Target, the Retrotransposon Copia-like N-terminal domain-containing protein from Cannabis sativa (possibly one domain of it): MVQSQDQSTIVDDHHTTAPQANRPVNDNLSSPFFLSIGDHPGLMLVSTILNDNNYQSCKRGITMVLVAKNKIAFIDDSLPLPEISNPYLNSWLRCNNLVMSWLVNSVSQEIAQSIMYFDLAIDMWNDLAERFNKGNGPQIF

Starting design, an 83-residue minibinder: MKSIEEIVKDHEKKVDDFLDEMDKIQKKIGKPDKPIYIEFPDLGISVEVAIAGYPLSNPENVKKVKRQILVKLYLLLKEKENQ

Predicted structure:
């Protein structure tokens, strides 16, 4: 007399292997390579397009967004292009290209055409600073 | 058959010599206003180099630009291998 049903099957159950004592969410969010849904190539970093009249406010706004997204390291030289053998090379290149696309989307069309030939986001950023952050006084003091 | 990494390593001296020549050019004329290319004719590859804003008298900048060139060469070689 057997009343039990043979319904045992191997259940496809995905267990997380991350220990709870490791702060994996903070570690993931702390990674400069972390990408969220909002980190698409079409993102614009400012509410008003950067031009020669608003550089200081746009610089501040862009910097705040890049800090919040943990991408400031791609424009401040704290995370330079890795060696070929580095396992994060492809992730680095993807993030660098995203930051470059965000900078291009955040400037006027005329400025965008002049910065699109850079290979590194830090070079784009420094070029913008050199153009718009030069001394504002007369060339002859 | 050489790996891509070995091919890149074999071309490091050409990159070093190129950067020494660019340092001399920067000292004479300052910032170039057009992209500069390093040619690898044995590989059929030309790599575009953006050296504006990189004073090559600073050894850290030489390291950065050299790494840029070598990574671009590596990626172009991988692209050819996949064709």
């Amino acid at each position: 007399m057997v009343q039990s049903q043979d319904q045992s099957t191997i259940v496809d159950d995905h267990h997380t292997t991350a220990p709870q004592a490791n702060r994996p969410v903070n570690d993931n969010l702390s990674s400069p390579f972390f990408l969220s849904i909002g980190d698409h190539p079409g993102l614009m970093l400012v509410s008003t397009i950067l031009n020669d009249n608003n550089y200081q406010s746009c610089k501040r706004g862009i910097t705040m967004v890049l800090v919040a997204k943990n991408k400031i390291a791609f424009i401040d030289d704290s995370l330079p292009l890795p060696e070929i053998s580095n396992p994060y090379l492809n992730s680095w290149l993807r993030c660098n290209n995203l930051v470059m696309s965000w900078l291009v989307n955040s400037v006027s069309q005329e400025i965008a055409q002049s910065i699109m030939y850079f290979d590194l986001a830090i070079d784009m950023w420094n070029d913008l600073a050199e153009r718009f952050n030069k001394g504002n006084g007369p060339q002859i003091f | 058959m050489k790996s891509i990494e070995e091919i890149v390593k074999d071309h490091e001296k050409k990159v070093d010599d190129f950067l020494d020549e660019m340092d001399k050019i920067q000292k004479k004329i300052g910032k170039p206003d057009k992209p500069i290319y390093i040619e690898f004719p044995d590989l059929g590859i030309s790599v575009e180099v953006a050296i504006a804003g990189y004073p090559l008298s600073n050894p850290e900048n030489v390291k950065k630009v050299k790494r840029q060139i070598l990574v671009k060469l590596y990626l172009l070689l991988k692209e050819k291998e996949n064709q």

The site combined a hydrophobic patch (target Leu81, Ile84, Leu89, Leu93 and Leu120) with acidic residues such as Asp77, Glu83, Asp119 and Asp123. The binder met it mainly through helix 2, with help from Val8 in helix 1 and Tyr54 in a loop. All structures and outcomes here reflect a computer model's view of the interface, not laboratory measurements. Each candidate was built from, and compared with, the best design so far, called the template.

The first candidate carried K72R, in helix 2, where the lysine formed a salt bridge with target Asp119. Taken on its own, the mutation appeared to disfavor predicted binding. The binder could no longer be placed reliably. Since the charge was conserved, lysine's shape may have mattered too.

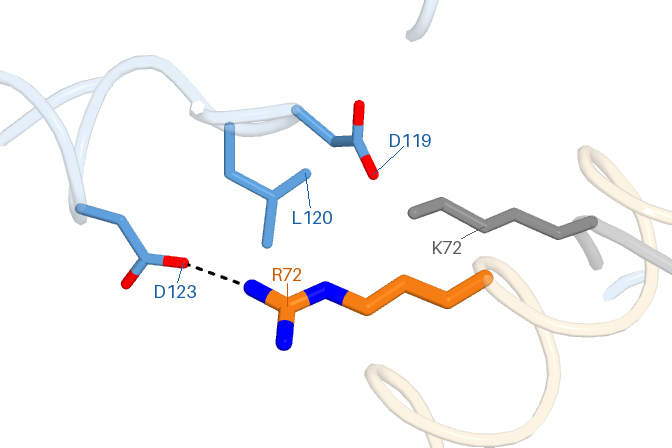
K72R beside target Asp119, Leu120 and Asp123, with the old side chain gray, the new one orange and target residues blue. The close-ups each come from a single predicted structure, whose polar contacts are dashed; only those that persist from model to model count as bonds in the text.

Next came E48R with K72V. Binder Glu48, in strand 2, had no steady target contact, while Lys72 paired with target Asp119. Against the template, the prediction came out worse, and no dependable pose emerged. Valine cannot form a salt bridge, a plausible cause, though E48R may have contributed.

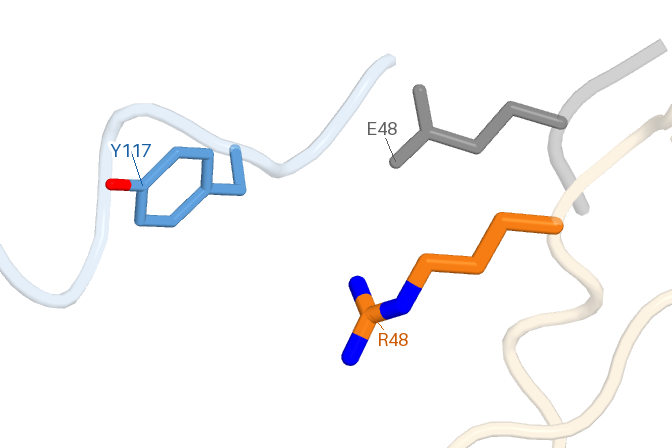
E48R near target Tyr117.

K31Q and R67Q changed a loop lysine without steady contacts and a helix 2 arginine that lay against target Leu81 and Glu83, hydrogen-bonding to the former's backbone and salt-bridging the latter. Owing to these mutations, the modelled complex weakened. Its geometry became uncertain, perhaps because glutamine lacks arginine's charge and reach, although the two effects were not separated.

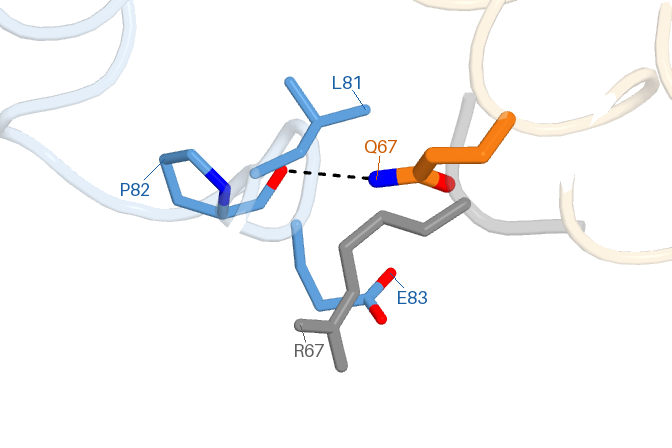
R67Q with target Leu81, Pro82 and Glu83.

Q68E altered a helix 2 glutamine resting on target Leu120. Carrying it, the binder was expected to attach less firmly. No convincing pose was found; a new carboxylate near target Asp119 could have been repelled.

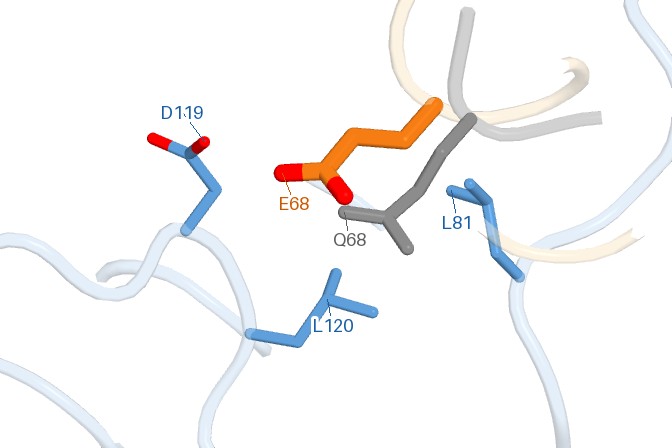
Q68E with target Leu81, Asp119 and Leu120.

Y54F removed the hydroxyl from the loop tyrosine that touched and hydrogen-bonded to target Asp123. In terms of predicted binding, this left the binder on par with the template, which was kept. The ring still met Asp123, which gained a salt bridge from binder Lys64 and a hydrogen bond from binder Gln68, possibly compensating for the lost bond.

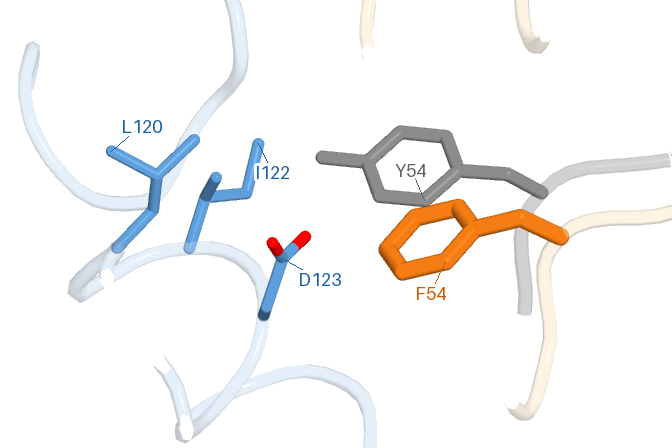
Y54F with target Leu120, Ile122 and Asp123.

A50S and A52K fell in the same binder loop, where Ala50 grazed target Asp119 and Ala52 had no steady partner. Taken together, they appeared to favor predicted binding strongly, and this candidate became the template. Lys52 formed a salt bridge with target Asp127, whereas Ser50 made no lasting contact. Reaching another carboxylate seems the likeliest explanation, but neither mutation was tested alone.

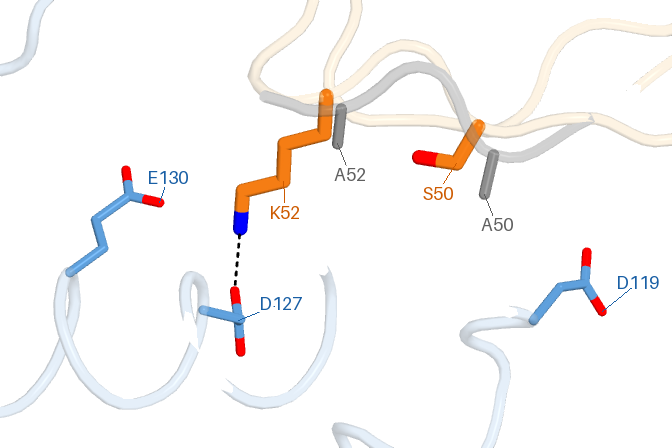
A52K and A50S with target Asp119, Asp127 and Glu130.

L70V and V71S changed neighbors in helix 2. Leu70 only brushed target Ile84, while Val71 nestled among target Leu81, Ile84, Leu89 and Leu93. Relative to the template, the computed result was far worse, with no reliable placement. A small polar serine would be a poor match for that greasy patch, though L70V could share the blame.

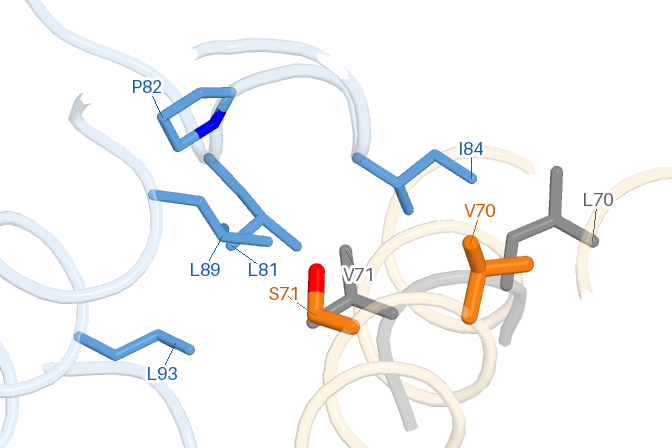
V71S and L70V with target Leu81, Pro82, Ile84, Leu89 and Leu93.

R67S was combined with Y74R, also in helix 2. Arg67 bonded to target Leu81 and Glu83 and touched Pro82; Tyr74 covered target Ile84 and Leu89. With both mutations, the predicted complex weakened sharply and had no well-defined arrangement. Serine probably could not replace the arginine's bonds, and a charge at binder position 74 may have suited its hydrophobic partners poorly.

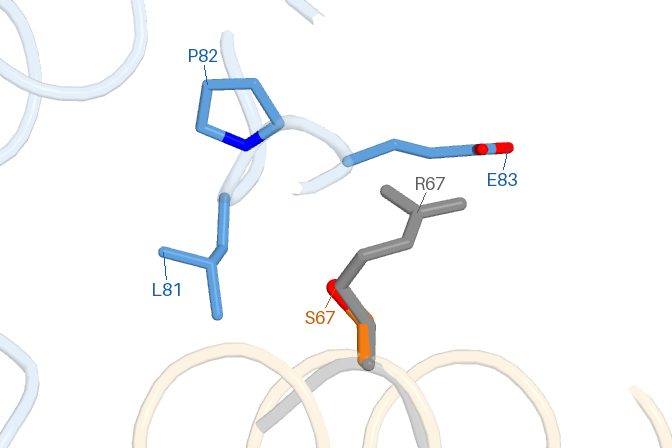
R67S, laid onto the earlier design's pose, with target Leu81, Pro82 and Glu83.

D20K in helix 1 and G53R in the loop replaced residues with no steady hold on the target. Carrying both, the binder was predicted to attach more firmly, and it became the template. Arg53 lay against target Phe118, Asp123, Asn126 and Asp127, forming salt bridges with Asp127 and Glu130. A long cation suits that acidic surface and may explain the gain. Lys20 found no partner, but its charge reversal could have helped from a distance.

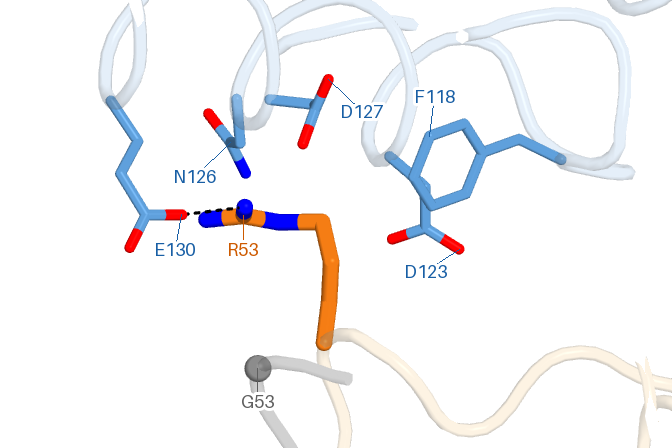
G53R with target Phe118, Asp123, Asn126, Asp127 and Glu130.

E5S and Q68N shortened a helix 1 glutamate touching target Ile84 and the helix 2 glutamine, which now met target Leu81 and Leu120. For binding the target, the pair was predicted to be far inferior to the template. No trustworthy pose remained. Both shorter side chains may have lost packing, and alongside Q68E this suggested that binder position 68 needed glutamine's length as well as its neutrality.

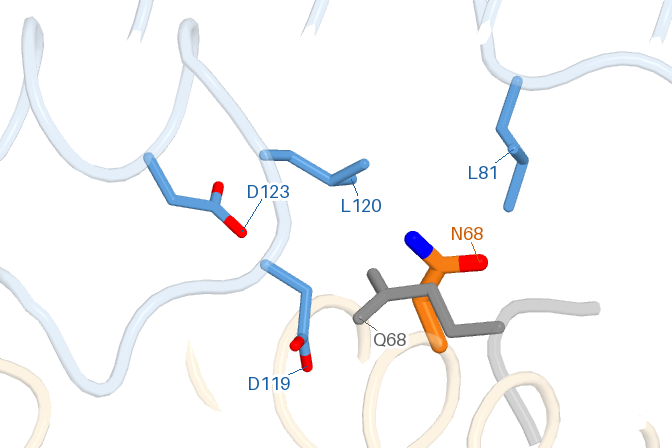
Q68N, laid onto the earlier design's pose, with target Leu81, Asp119, Leu120 and Asp123.

V49T changed a strand 2 valine that had no regular target contact. By itself, it appeared to disfavor binding in the model. Threonine made no steady contact either, so the interface offered no explanation; an effect on the binder's own packing is one possibility.

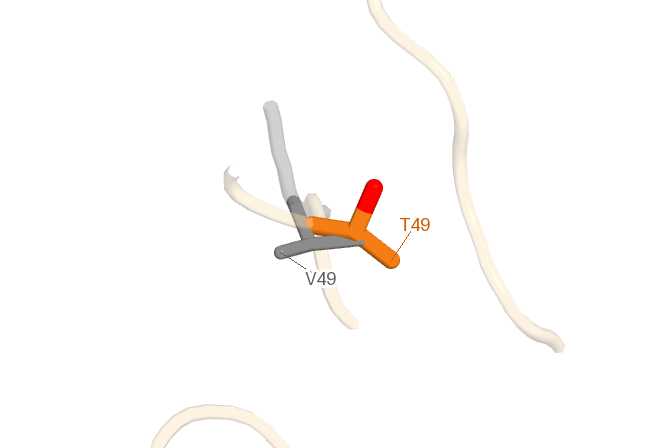
V49T, with the old binder laid onto the new pose and no target residue close enough to draw.

E48V and R67Y replaced binder Glu48, now skimming target Asp119, and Arg67, which engaged target Leu81 through Glu83. Set against the template, this candidate was predicted to be far worse. Val48 stayed marginal, while Tyr67 lay along target Leu81 through Ile84 and hydrogen-bonded to the backbone of Pro82, Glu83 and Ile84. However, the Glu83 salt bridge vanished, and binder Val8, Lys64 and Gln68 lost their respective contacts with target Ile84, Asp77 and Leu81. Those losses presumably outweighed the new bonds.

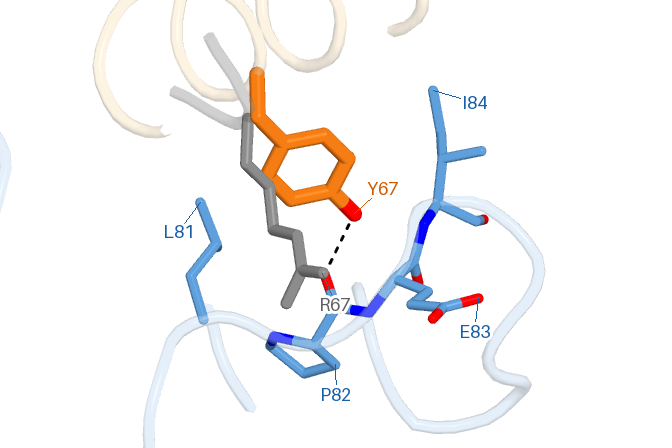
R67Y with target Leu81, Pro82, Glu83 and Ile84.

E48P changed only that strand 2 glutamate at the fringe of target Asp119. Owing to this mutation, the modelled complex strengthened, giving a new template. Proline likewise hardly touched Asp119, and binder Lys64 lost its salt bridge with target Asp77, so the contacts did not explain the gain. Proline may have stiffened the backbone, or removing a negative charge may have eased repulsion. The earlier replacements here also removed that charge, but accompanying mutations could have masked any benefit.

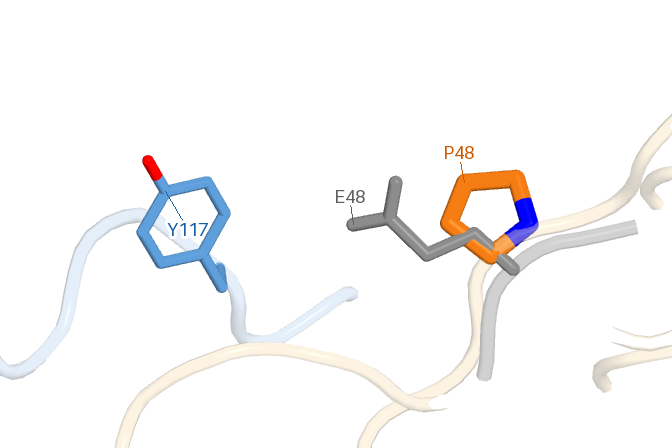
E48P near target Tyr117.

K52A was then paired with R67Y. Binder Lys52 touched target Phe118 and bridged to Asp127, though close to the like charge of target Arg131; binder Arg67 still held target Leu81 and Glu83. Carrying the pair, the binder was expected to attach far less firmly. Ala52 had no steady contact, and Tyr67 again made backbone hydrogen bonds without a salt bridge. Binder Arg53 also lost its packing against target Asp123 and Asn126, and binder Gln68 against target Leu81. Giving up cations at both acidic spots was the likely cost.

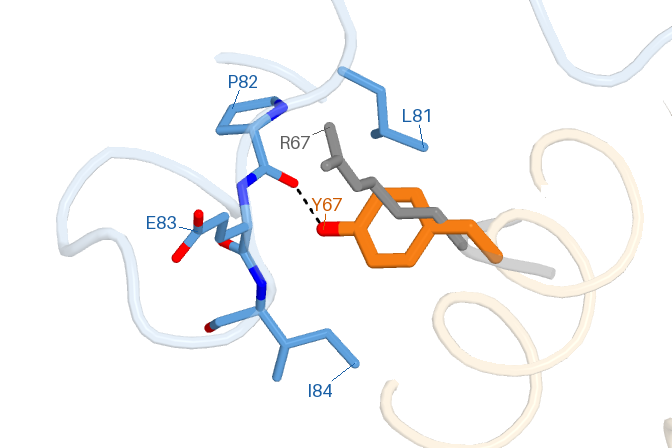
R67Y beside the target stretch from Leu81 to Ile84.

K72Q neutralized the helix 2 lysine that rested against target Asp119 and paired with its charge. In terms of computed binding, it made the binder far inferior to the template. Gln72 scarcely reached Asp119, binder Lys52 left target Phe118, and binder Arg53 lost its bridge to target Asp127. Regained contacts, from binder Lys64 to target Asp77 and binder Arg67 to target Pro82, evidently did not compensate. This single mutation pointed to the Lys72 salt bridge as an anchor.

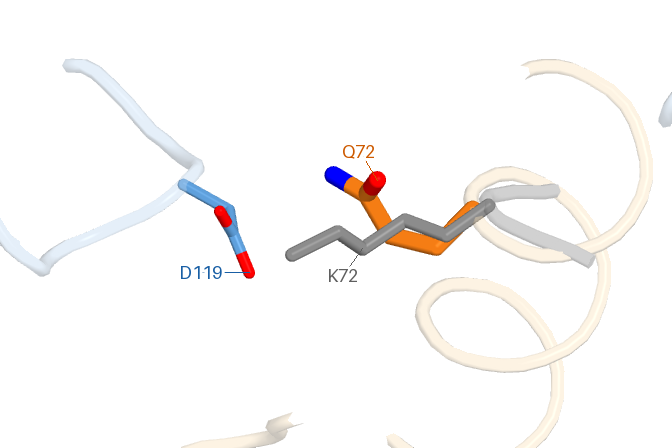
K72Q with target Asp119.

S50A and R53K revisited the binder loop. Ser50 lightly brushed target Tyr117, Phe118 and Asp119, while Arg53 spanned target Phe118, Asp123, Asn126, Asp127 and Glu130. Together, the mutations appeared to disfavor predicted binding heavily. Lys53 kept the salt bridges but not the packing on Asp123 and Asn126, and Ala50 had no steady contact. Binder Lys52 moved away from target Phe118 and Arg131, while binder Lys64 regained target Asp77. Arginine's broad guanidinium group may have offered more than charge, though losing the serine could also have mattered.

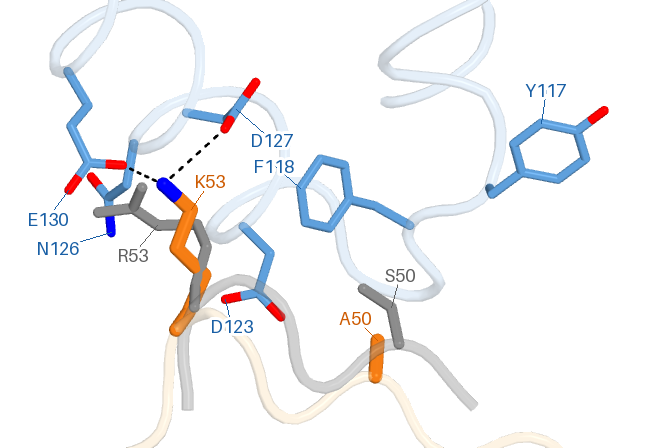
R53K and S50A with target Tyr117, Phe118, Asp123, Asn126, Asp127 and Glu130.

Y37E and L70S replaced a strand 1 tyrosine without a steady target partner and the helix 2 leucine at the edge of target Ile84. Compared with the template, the prediction was about equivalent, and neither was kept. Both positions stayed peripheral, which probably explains the tolerance, while binder Lys64 picked up target Asp77 and binder Arg67 touched target Pro82. In hindsight, V71S looked the likelier culprit in its pairing with L70V.

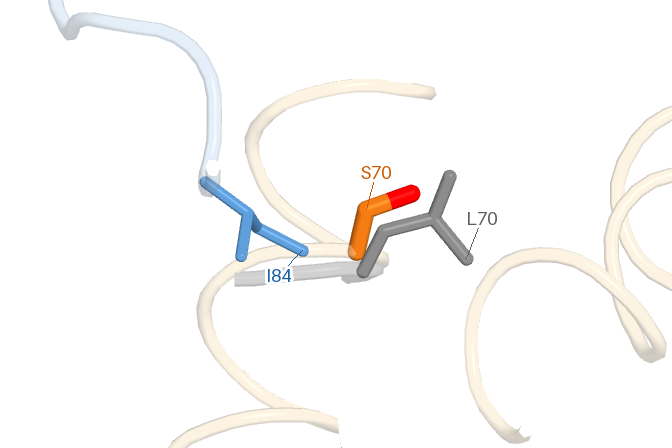
L70S with target Ile84.

Y54W and L70F enlarged the loop tyrosine bonded to target Asp123 and the leucine grazing target Ile84. With these mutations, the computed complex weakened greatly. Yet Trp54 retained the packing and hydrogen bond, Phe70 remained marginal, and binder Glu5 gained contact with Ile84. The contacts did not account for the drop, although added bulk at either position might have strained the fit.

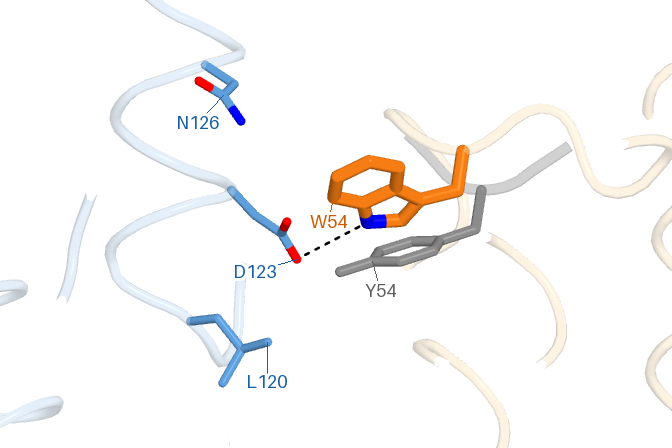
Y54W with target Leu120, Asp123 and Asn126.

The best design overall was the template established by E48P, carrying D20K, E48P, A50S, A52K and G53R. It was predicted to bind far better than the starting design, with a confidently modelled interface.

Final sequence: MKSIEEIVKDHEKKVDDFLKEMDKIQKKIGKPDKPIYIEFPDLGISVPVSIKRYPLSNPENVKKVKRQILVKLYLLLKEKENQ

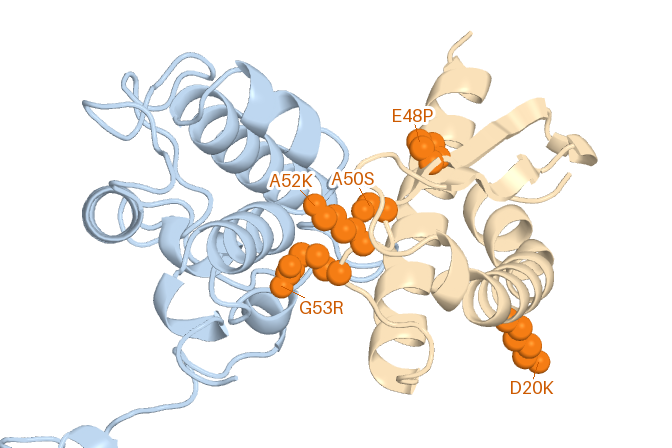
The whole final complex, with the target pale blue, the binder pale orange and side chains that differ from the start as orange spheres.

Against this target, the predictions favored a binder that covered the hydrophobic patch and placed cations at the acids around it. For the patch, that meant nonpolar surface: binder Val71 on target Leu81, Leu89 and Leu93, binder Leu75 on Leu93, and binder Val8 and Tyr74 on Ile84, with the binder's neutral Gln68 against target Leu81 and Leu120. Helix 2 also supplied Arg67 for target Glu83 and the Leu81 backbone, and Lys72 for target Asp119. In the binder loop, the favored combination was Lys52 and Arg53 reaching target Asp127, with the arginine extending to Glu130, and tyrosine or phenylalanine at position 54 against target Asp123. Binder Asp33 and Pro35 added packing on target Ser114 and Tyr117.

The predictions argued against replacing binder Lys72, even with arginine, and against an acid at 68 or threonine at 49. With less certainty, because the mutations came in pairs, they also disfavored replacing Arg67, Arg53 or Lys52, shortening Gln68, putting serine at 71 or arginine at 74, and enlarging 54 and 70 together. The salt bridge from binder Lys64 to target Asp77 appeared dispensable, so the position and shape of each positive side chain seemed to matter more than simply adding salt bridges.